Biochemist: An exposed phenylalanine stands out in this site, on a target helix where arginines and a glutamate lie close by. The target is a DUF885 family protein from Phenylobacterium, and the sequence used may be only one domain of it.
Target sequence: MIARTSAFKIIGLTLLPLATLGSTAAGLAALAPQSSPAPSPLILTLGQSHAANAALAATPPDLTAAAQASHRALAEAPYDSSSRLRLAYLDSLDGELSAEGLAHLELSYELLPLDQYVSTWRVGFALEYWGALTPELRKQVETEATTFLKTSRRREMVATLEAVTSPTGAVPAVFWRERLKRRPPK
The starting binder is a 63-residue minibinder of three helices.
Starting binder sequence: MEEDFEKFEKEFSSEYNDLIASKKGGKLTPEEVRDFFLKMFKKFPQFEDYYIEEFLAFLKKVQ

Modelled complex:
Amino acid sequence: MIARTSAFKIIGLTLLPLATLGSTAAGLAALAPQSSPAPSPLILTLGQSHAANAALAATPPDLTAAAQASHRALAEAPYDSSSRLRLAYLDSLDGELSAEGLAHLELSYELLPLDQYVSTWRVGFALEYWGALTPELRKQVETEATTFLKTSRRREMVATLEAVTSPTGAVPAVFWRERLKRRPPK
Amino acid sequence: MEEDFEKFEKEFSSEYNDLIASKKGGKLTPEEVRDFFLKMFKKFPQFEDYYIEEFLAFLKKVQ
Repeated sequence: MIARTSAFKIIGLTLLPLATLGSTAAGLAALAPQSSPAPSPLILTLGQSHAANAALAATPPDLTAAAQASHRALAEAPYDSSSRLRLAYLDSLDGELSAEGLAHLELSYELLPLDQYVSTWRVGFALEYWGALTPELRKQVETEATTFLKTSRRREMVATLEAVTSPTGAVPAVFWRERLKRRPPK
Repeated sequence: MEEDFEKFEKEFSSEYNDLIASKKGGKLTPEEVRDFFLKMFKKFPQFEDYYIEEFLAFLKKVQ
């Protein structure tokens, strides 16, 4: 039995953490269970993502199955940024971003310059391979990152920027985070 | 403030992109990143206080 005032406050507090965990859990579930040095795999709960997520969660991760599941998901939903980015991730596991991986990243920005489901992960991934990006793509990443720093997703983006390990990408990551924190007067 | 944050950010980005383009594969060492920040802070000392804490934290993280 729920008391009038206490029930609304308790339910509201419970729903807010669960809703936040739901959004964050989709991104963090991709990172937490299979956490590895950056970049971490992108795991989301939609479509063929279950098969790709299961393959990446295996011990050891089944990279061939993850790639196959991602290709199948992309065939079913060609504009799915998450599957395209997962292919870029898998391409990068040798420590370099190939022309094919770069093309996947570039197309994800052409399709959706801002994408509430993948943007924080995508910025982090781009920063890990910052030197391999074109100047035009770097500008798109900067616009995405600085835009999200001005929204309710700021804390997620700050955490992403703080986690960058690439020396090349850490420079813009420090720069964007400090710029927004210390905005000049209007 | 004499220096516009916009001017600083433009020059910073331009010089950093040039530095990256000068390196094979676009990869910088932690030492090259350090040297770039030191150059920029010598050129624009009025902006050092805005970035120095995070810059030092980065250097300790990546060595």
How does it meet that phenylalanine?

Structural biologist: The phenylalanine is the target's Phe175. The binder's Phe8, Glu9 and Phe12 on helix 1 and Tyr51 on helix 3 all rest against it, and Glu9 also forms a salt bridge with the target's Arg179. Nearby, Tyr16 hydrogen-bonds to the backbone of the target's Thr168. Both the structures and the verdicts on binding here are computed, not measured, so whether any of these designs really binds is unknown.

Biochemist: Take E9K/K61R first, one change on helix 1 and one on helix 3. What happens?

Structural biologist: E9K/K61R is a poorer predicted binder, so the parent sequence stays as it was. Glu9 had its salt bridge with the target's Arg179; Lys9 puts a positive charge near that arginine instead. Arg61 keeps Lys61's hydrogen bond to the backbone of the target's Glu162. Charge repulsion at position 9 is the likelier cause, though the two changes came together.

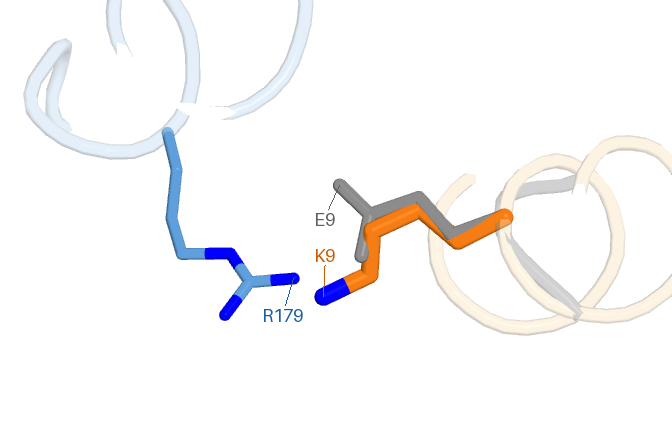
Close-up of E9K, with the old side chain in gray, the new one in orange and the target's Arg179 in blue. Throughout, dashed lines are the polar contacts of just the one model drawn; only those that persist from model to model count as bonds in the text.

Biochemist: Next is F5M/Y16R, both on helix 1. How does the pair fare?

Structural biologist: Predicted affinity is far lower for F5M/Y16R, and neither change is kept. In the parent sequence, Phe5 only grazes the target's Arg182, while Tyr16 rests against Thr168 and Val171 and hydrogen-bonds to the Thr168 backbone. The model no longer settles on a reliable placement, so there are no new contacts to read. Perhaps a charged arginine suits the nonpolar surface of Val171 badly.

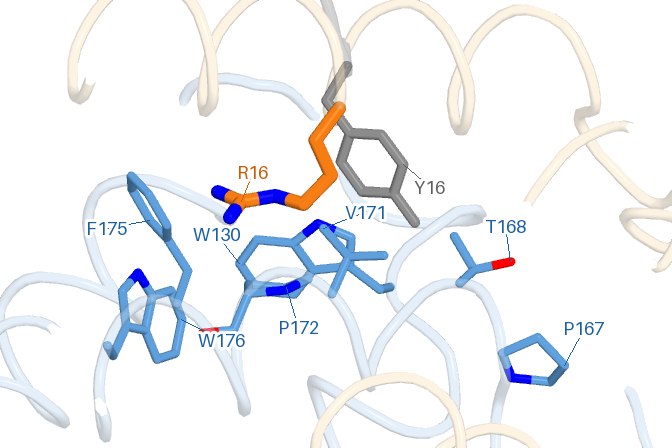
Close-up of Y16R, with the target's Trp130, Pro167, Thr168, Val171, Pro172, Phe175 and Trp176.

Biochemist: And L28P/Y50F, with position 28 in the first loop and position 50 on helix 3?

Structural biologist: That one is a far poorer predicted binder, and the parent sequence is unchanged. Leu28 makes a hydrogen bond through its own backbone to the target's Thr168 and sits against it; Tyr50 lies against Arg182. Again the variant's placement can't be trusted. Proline has one fewer backbone group for hydrogen bonding, which may hurt at 28, but the pair doesn't separate the two effects.

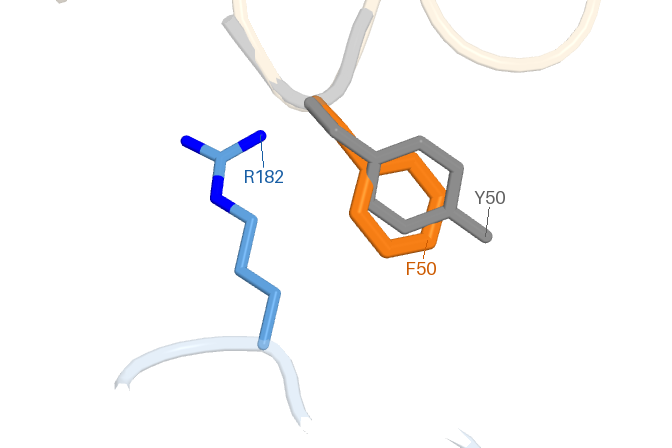
Close-up of Y50F, with the target's Arg182.

Biochemist: What about N17Y/I20K, near the end of helix 1?

Structural biologist: N17Y/I20K has a far lower predicted affinity and is dropped. Asn17 hydrogen-bonds with the target's Arg138, and Ile20 nestles against Gly131, Arg138 and Thr168. No dependable arrangement emerges for the variant. One plausible reason is that Lys20 brings a positive charge towards Arg138, where a nonpolar side chain had been.

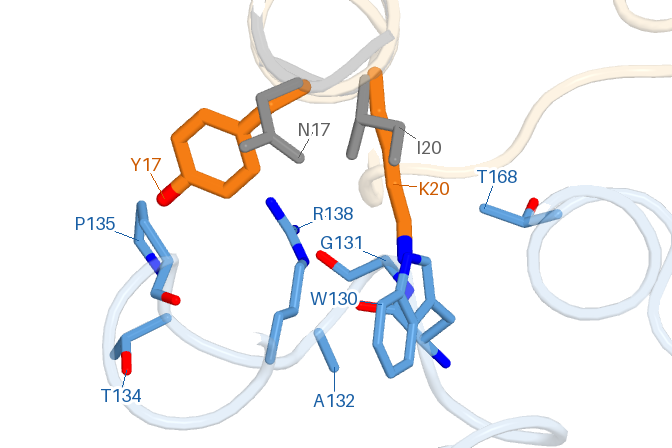
Close-up of N17Y and I20K, with the target's Trp130, Gly131, Ala132, Thr134, Pro135, Arg138 and Thr168.

Biochemist: Now E54P/F58R, both on helix 3. What does the prediction say?

Structural biologist: E54P/F58R is a better predicted binder, so both changes are carried forward into the parent sequence. Glu54 had a salt bridge with the target's Arg177 but also sat near the like-charged Glu178; Pro54 simply rests against Glu178. Phe58 lay against Pro167 and Ala170. Arg58 instead hydrogen-bonds to the backbone of Leu161, Glu162 and Val164, and touches Glu162 and Val174. Those new polar contacts may be what helps, but the trial can't credit either change alone.

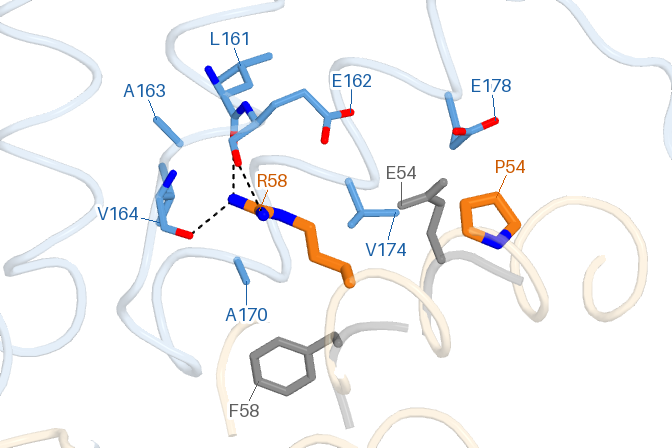
Close-up of E54P and F58R, with the target's Leu161, Glu162, Ala163, Val164, Ala170, Val174 and Glu178.

Biochemist: On that new parent sequence, how does Y16R/Y50F do?

Structural biologist: It is a far poorer predicted binder, and neither change is kept. Tyr16 holds its earlier contacts with Thr168 and Val171, and Tyr50 now hydrogen-bonds to the backbone of the target's Glu178 and Arg182. The variant has no trustworthy placement. Phenylalanine lacks tyrosine's hydroxyl and so can't make Tyr50's side-chain hydrogen bonds, which may contribute alongside the arginine at 16.

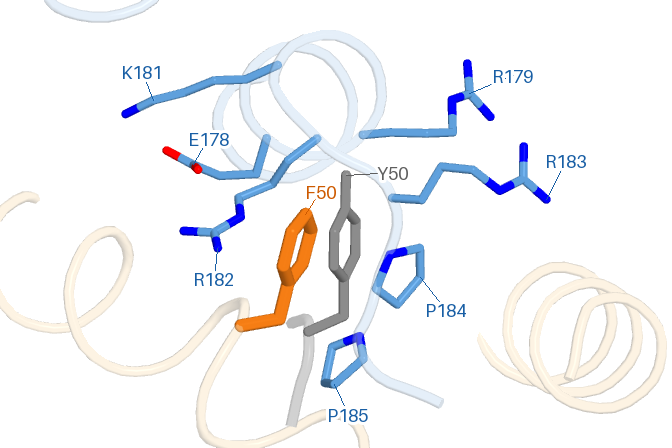
Close-up of Y50F, with the target's Glu178, Arg179, Lys181, Arg182, Arg183, Pro184 and Pro185.

Biochemist: E9Y/Q46M pairs a helix 1 change with one on helix 3. Where does it land?

Structural biologist: Predicted affinity is about the same, and the parent sequence stays in place. Glu9 loses its salt bridge with Arg179, but Tyr9 hydrogen-bonds with the target's Glu142 and Trp176 and lies against Glu142 and Phe175. The binder's Glu6 picks up a salt bridge with Arg179. Gln46 had no steady contact, and Met46 merely brushes Pro185. The new contacts may make up for the lost one.

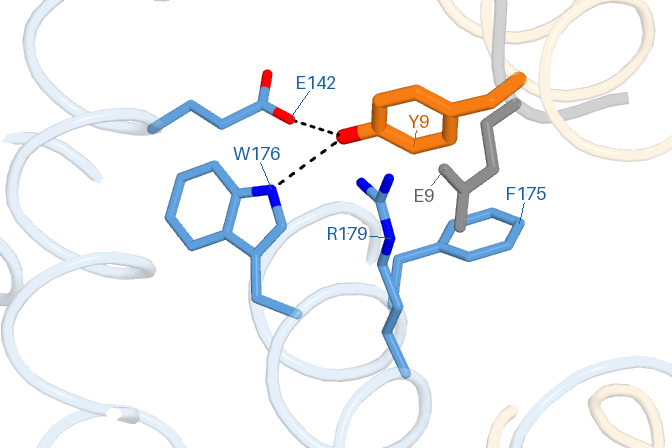
Close-up of E9Y, with the target's Glu142, Phe175, Trp176 and Arg179.

Biochemist: P30M/Q63M changes the start of helix 2 and the binder's last residue. The result?

Structural biologist: P30M/Q63M is a far poorer predicted binder and is set aside. The contacts don't explain it. Met30 still sits against the target's Pro167, as Pro30 did. Met63 grazes Ala30, Leu31 and Ala32, where Gln63 had no steady contact. Glu2 and Glu9 even gain salt bridges with Arg182, and Phe55 meets Val174.

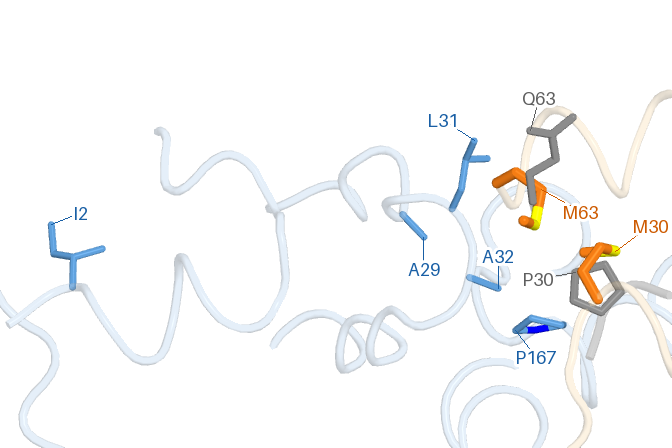
Close-up of P30M and Q63M, with the target's Ile2, Ala29, Leu31, Ala32 and Pro167.

Biochemist: Then V33M/V62D, on helices 2 and 3?

Structural biologist: Predicted affinity falls a long way with V33M/V62D, so the parent sequence stands. Val33 touches the target's Pro167 and Val171; Met33 keeps only Pro167. Val62 touches Thr165 and Pro167, and Asp62 also keeps only Pro167. Elsewhere, Leu28 loses its backbone hydrogen bond to Thr168, Ile20 its contact with Arg138 and Pro30 its contact with Pro167, while Phe55 gains Val174 and Phe175. A charged aspartate is probably a poor match for Pro167, but Met33 may matter too.

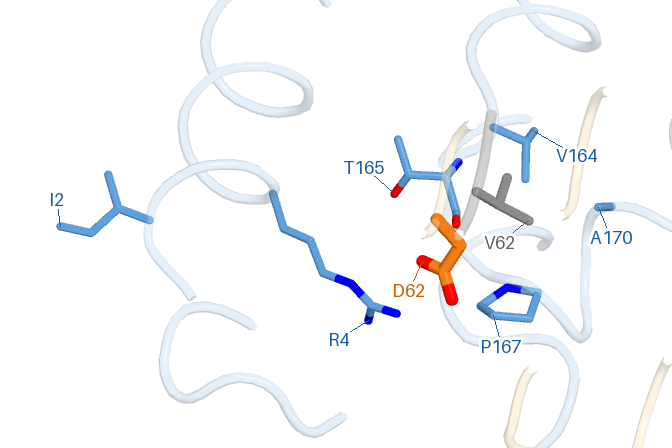
Close-up of V62D, with the target's Ile2, Arg4, Val164, Thr165, Pro167 and Ala170.

Biochemist: How about E9M/L28M, on helix 1 and in the first loop?

Structural biologist: E9M/L28M is a poorer predicted binder, and neither change is retained. Met28 preserves both of Leu28's contacts with Thr168, including the backbone hydrogen bond. Met9 rests against Phe175 but, being uncharged, can't form Glu9's salt bridge with Arg179. That loss is the likelier reason, though not an isolated one.

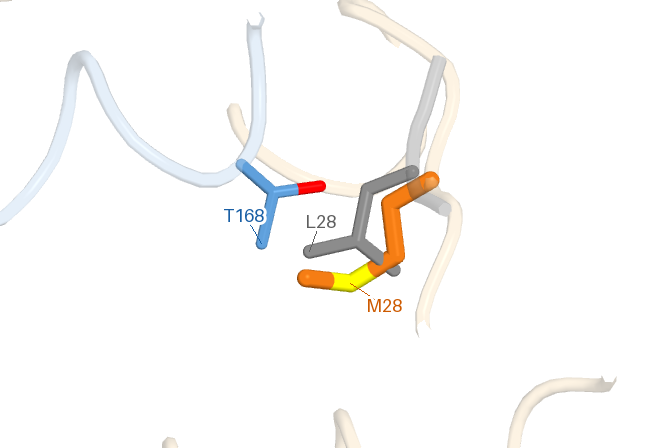
Close-up of L28M, with the target's Thr168.

Biochemist: And Y16V/K27W, again helix 1 plus that loop?

Structural biologist: This is a far poorer predicted binder, leaving the parent sequence as it was. Val16 still meets Val171 but loses the contact with Thr168 and the hydrogen bond to its backbone, which valine's side chain can't make. Lys27 had grazed Gly95, Glu96 and Thr168; Trp27 grazes Glu128, Ser166 and Thr168. Asn17 also loses its hydrogen bond with Arg138, Ile20 its contact with Gly131, and Glu9 shifts its salt bridge from Arg179 to Arg182. The missing tyrosine hydroxyl is a reasonable suspect.

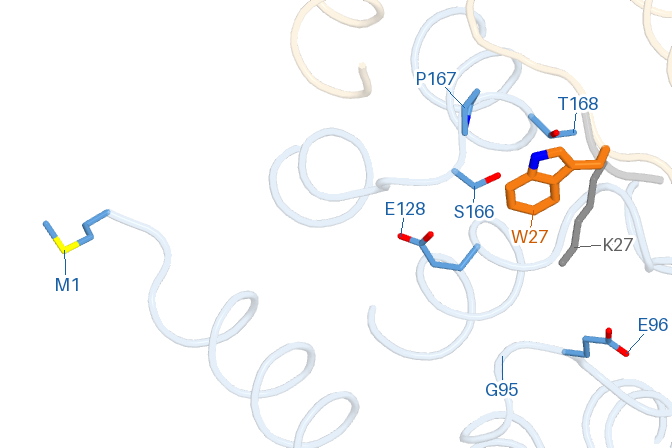
Close-up of K27W, with the target's Met1, Gly95, Glu96, Glu128, Ser166, Pro167 and Thr168.

Biochemist: What does N17K/Y50E do, on helices 1 and 3?

Structural biologist: N17K/Y50E has a far lower predicted affinity and goes no further. Asn17's hydrogen bond with Arg138 and Tyr50's contacts with Glu178 and Arg182 are the ones at stake, but the variant's placement is too uncertain to show what replaces them. Lys17 would bring a positive charge towards Arg138, and that may be part of the problem.

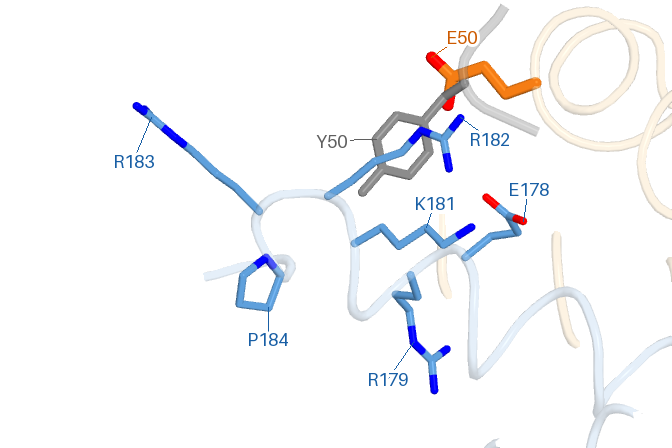
Close-up of Y50E, with the target's Glu178, Arg179, Lys181, Arg182, Arg183 and Pro184.

Biochemist: E9K/F47R puts lysine at position 9 with a different partner, on helix 3. Outcome?

Structural biologist: It is a poorer predicted binder, so the parent sequence is kept. Lys9 sits against Phe175 but again places its positive charge near Arg179, where Glu9 had a salt bridge. Position 47 has no steady target contact before or after. Like charges at position 9 are the simplest reading.

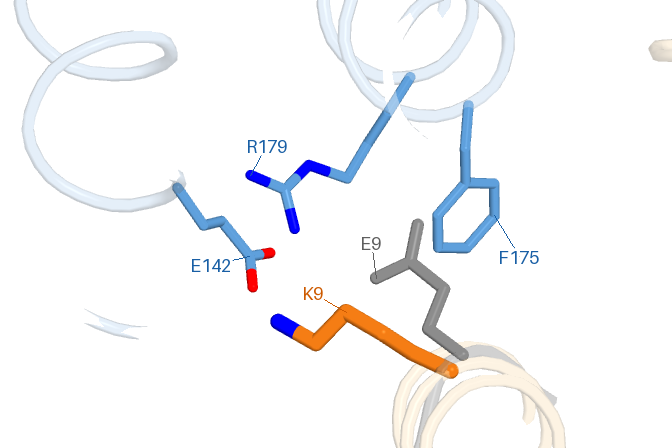
Close-up of E9K, with the target's Glu142, Phe175 and Arg179.

Biochemist: Next, G26D/Y50W, in the first loop and on helix 3?

Structural biologist: Predicted affinity is lower for G26D/Y50W, and both changes are dropped. Trp50 lies against Arg182 and Arg183 but lacks Tyr50's hydrogen bonds to the backbone of Glu178 and Arg182. Gly26 had grazed Gly131 and Thr168; Asp26 has no steady contact. Leu28's backbone hydrogen bond to Thr168 and Val33's contact with Pro167 also go, while Phe55 gains Val174. Losing the tyrosine hydroxyl may contribute, but Asp26 can't be ruled out.

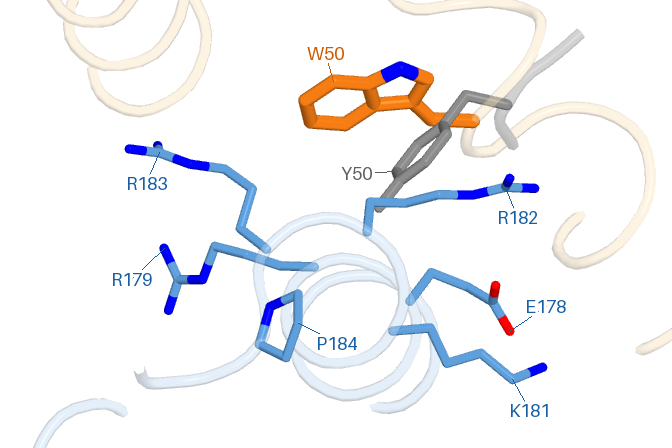
Close-up of Y50W, with the target's Glu178, Arg179, Lys181, Arg182, Arg183 and Pro184.

Biochemist: F37M/V62L changes one residue on helix 2 and one on helix 3. How does it compare?

Structural biologist: F37M/V62L is a better predicted binder, and the parent sequence now takes on both changes. The contacts don't readily say why. Phe37 touched Val171 and Phe175, while Met37 only skims Val171. Val62 touched Thr165 and Pro167; Leu62 keeps Thr165. Phe12 loses Phe175, and Phe55 gains Val174. Neither change can be credited by itself.

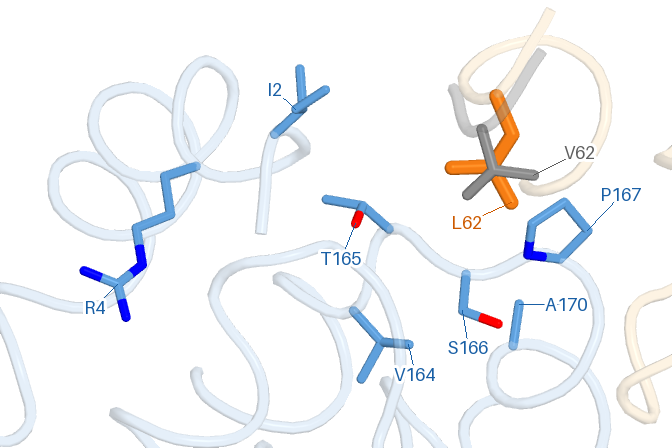
Close-up of V62L, with the target's Ile2, Arg4, Val164, Thr165, Ser166, Pro167 and Ala170.

Biochemist: With those aboard, what about Y16W/Y51H, on helices 1 and 3?

Structural biologist: Y16W/Y51H is a far poorer predicted binder, and the parent sequence holds. Trp16 still rests against Thr168 and Val171, but the hydrogen bond to the Thr168 backbone is gone. Tyr51 had lain against Phe175 and Glu178; His51 skims Glu178 and Arg182. Gly26 gains a backbone hydrogen bond to Thr168, while Glu9, Leu28 and Val33 lose packing against Arg179, Thr168 and Val171 respectively. Smaller, more polar histidine may serve Phe175 less well, and position 16 may matter as much.

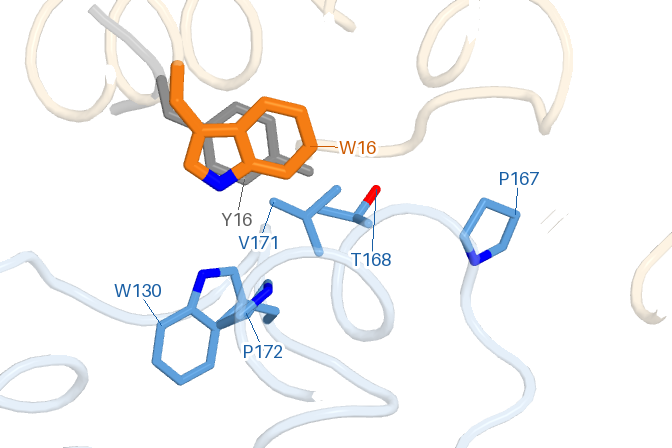
Close-up of Y16W, with the target's Trp130, Pro167, Thr168, Val171 and Pro172.

Biochemist: And E2Y/P30Y, near the binder's start and at the head of helix 2?

Structural biologist: E2Y/P30Y is a poorer predicted binder, so neither change is adopted. Tyr2 finds the target's Pro185, where Glu2 had no steady contact, but Tyr30 only brushes Pro167, which Pro30 had packed against. The weakened contact at 30 may outweigh the gain at 2.

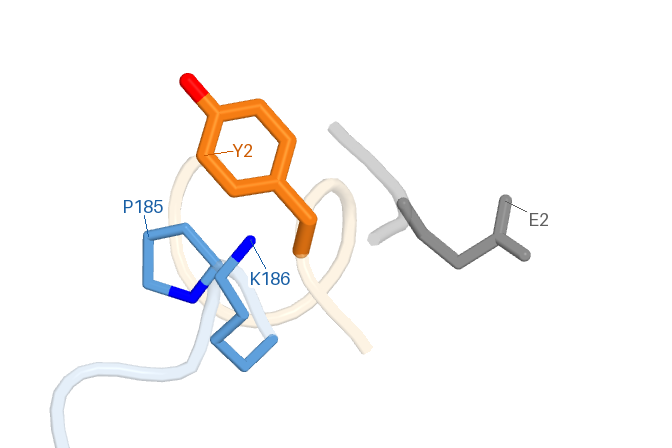
Close-up of E2Y, with the target's Pro185 and Lys186.

Biochemist: That is the last trial. Which design stands as the overall best?

Structural biologist: The parent sequence carrying E54P, F58R, F37M and V62L, a far better predicted binder than the starting design.
Final binder sequence: MEEDFEKFEKEFSSEYNDLIASKKGGKLTPEEVRDFMLKMFKKFPQFEDYYIEPFLARLKKLQ

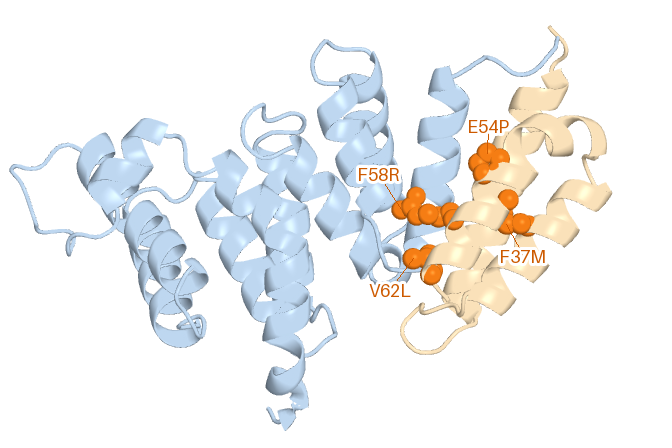
The whole final complex, with the target in pale blue, the binder in pale orange and the side chains that differ from the start as orange spheres.

Biochemist: So what does this target want from a binder?

Structural biologist: On helix 1, the predictions favor tyrosine at 16, which combines packing against Thr168 and Val171 with a side-chain hydrogen bond. Arginine, valine and tryptophan there all come out far poorer, though always with a second change. They also favor glutamate at 9, facing Arg179. Lysine is poorer with two different partners, methionine is poorer in its one pair, and tyrosine roughly holds level. Asn17 and Ile20 look worth keeping beside Arg138, where added lysines do badly. Phe8 and Phe12 supply aromatic contacts near Phe175, but no trial tests them.

Biochemist: And the rest of the binder?

Structural biologist: Keep tyrosine at 50, since phenylalanine, glutamate and tryptophan all sit in poorer pairs, and an aromatic at 51 for Phe175. Around Pro167 and Thr168, the predictions favor Leu28, Pro30 and Val33, with proline at 28 best avoided. On helix 3, arginine at 58 reaches the backbone from Leu161 to Val164, and it is favored together with Pro54. Leucine at 62 is favored together with Met37, while aspartate at 62 appears in a far poorer pair. The broad advice is to put a negative charge opposite Arg179, avoid new positive charges near Arg138 and Arg179, and keep the tyrosine hydroxyls that reach the target's backbone. Because every trial joins two changes, each of these remains a lean in the predictions, not a proven rule.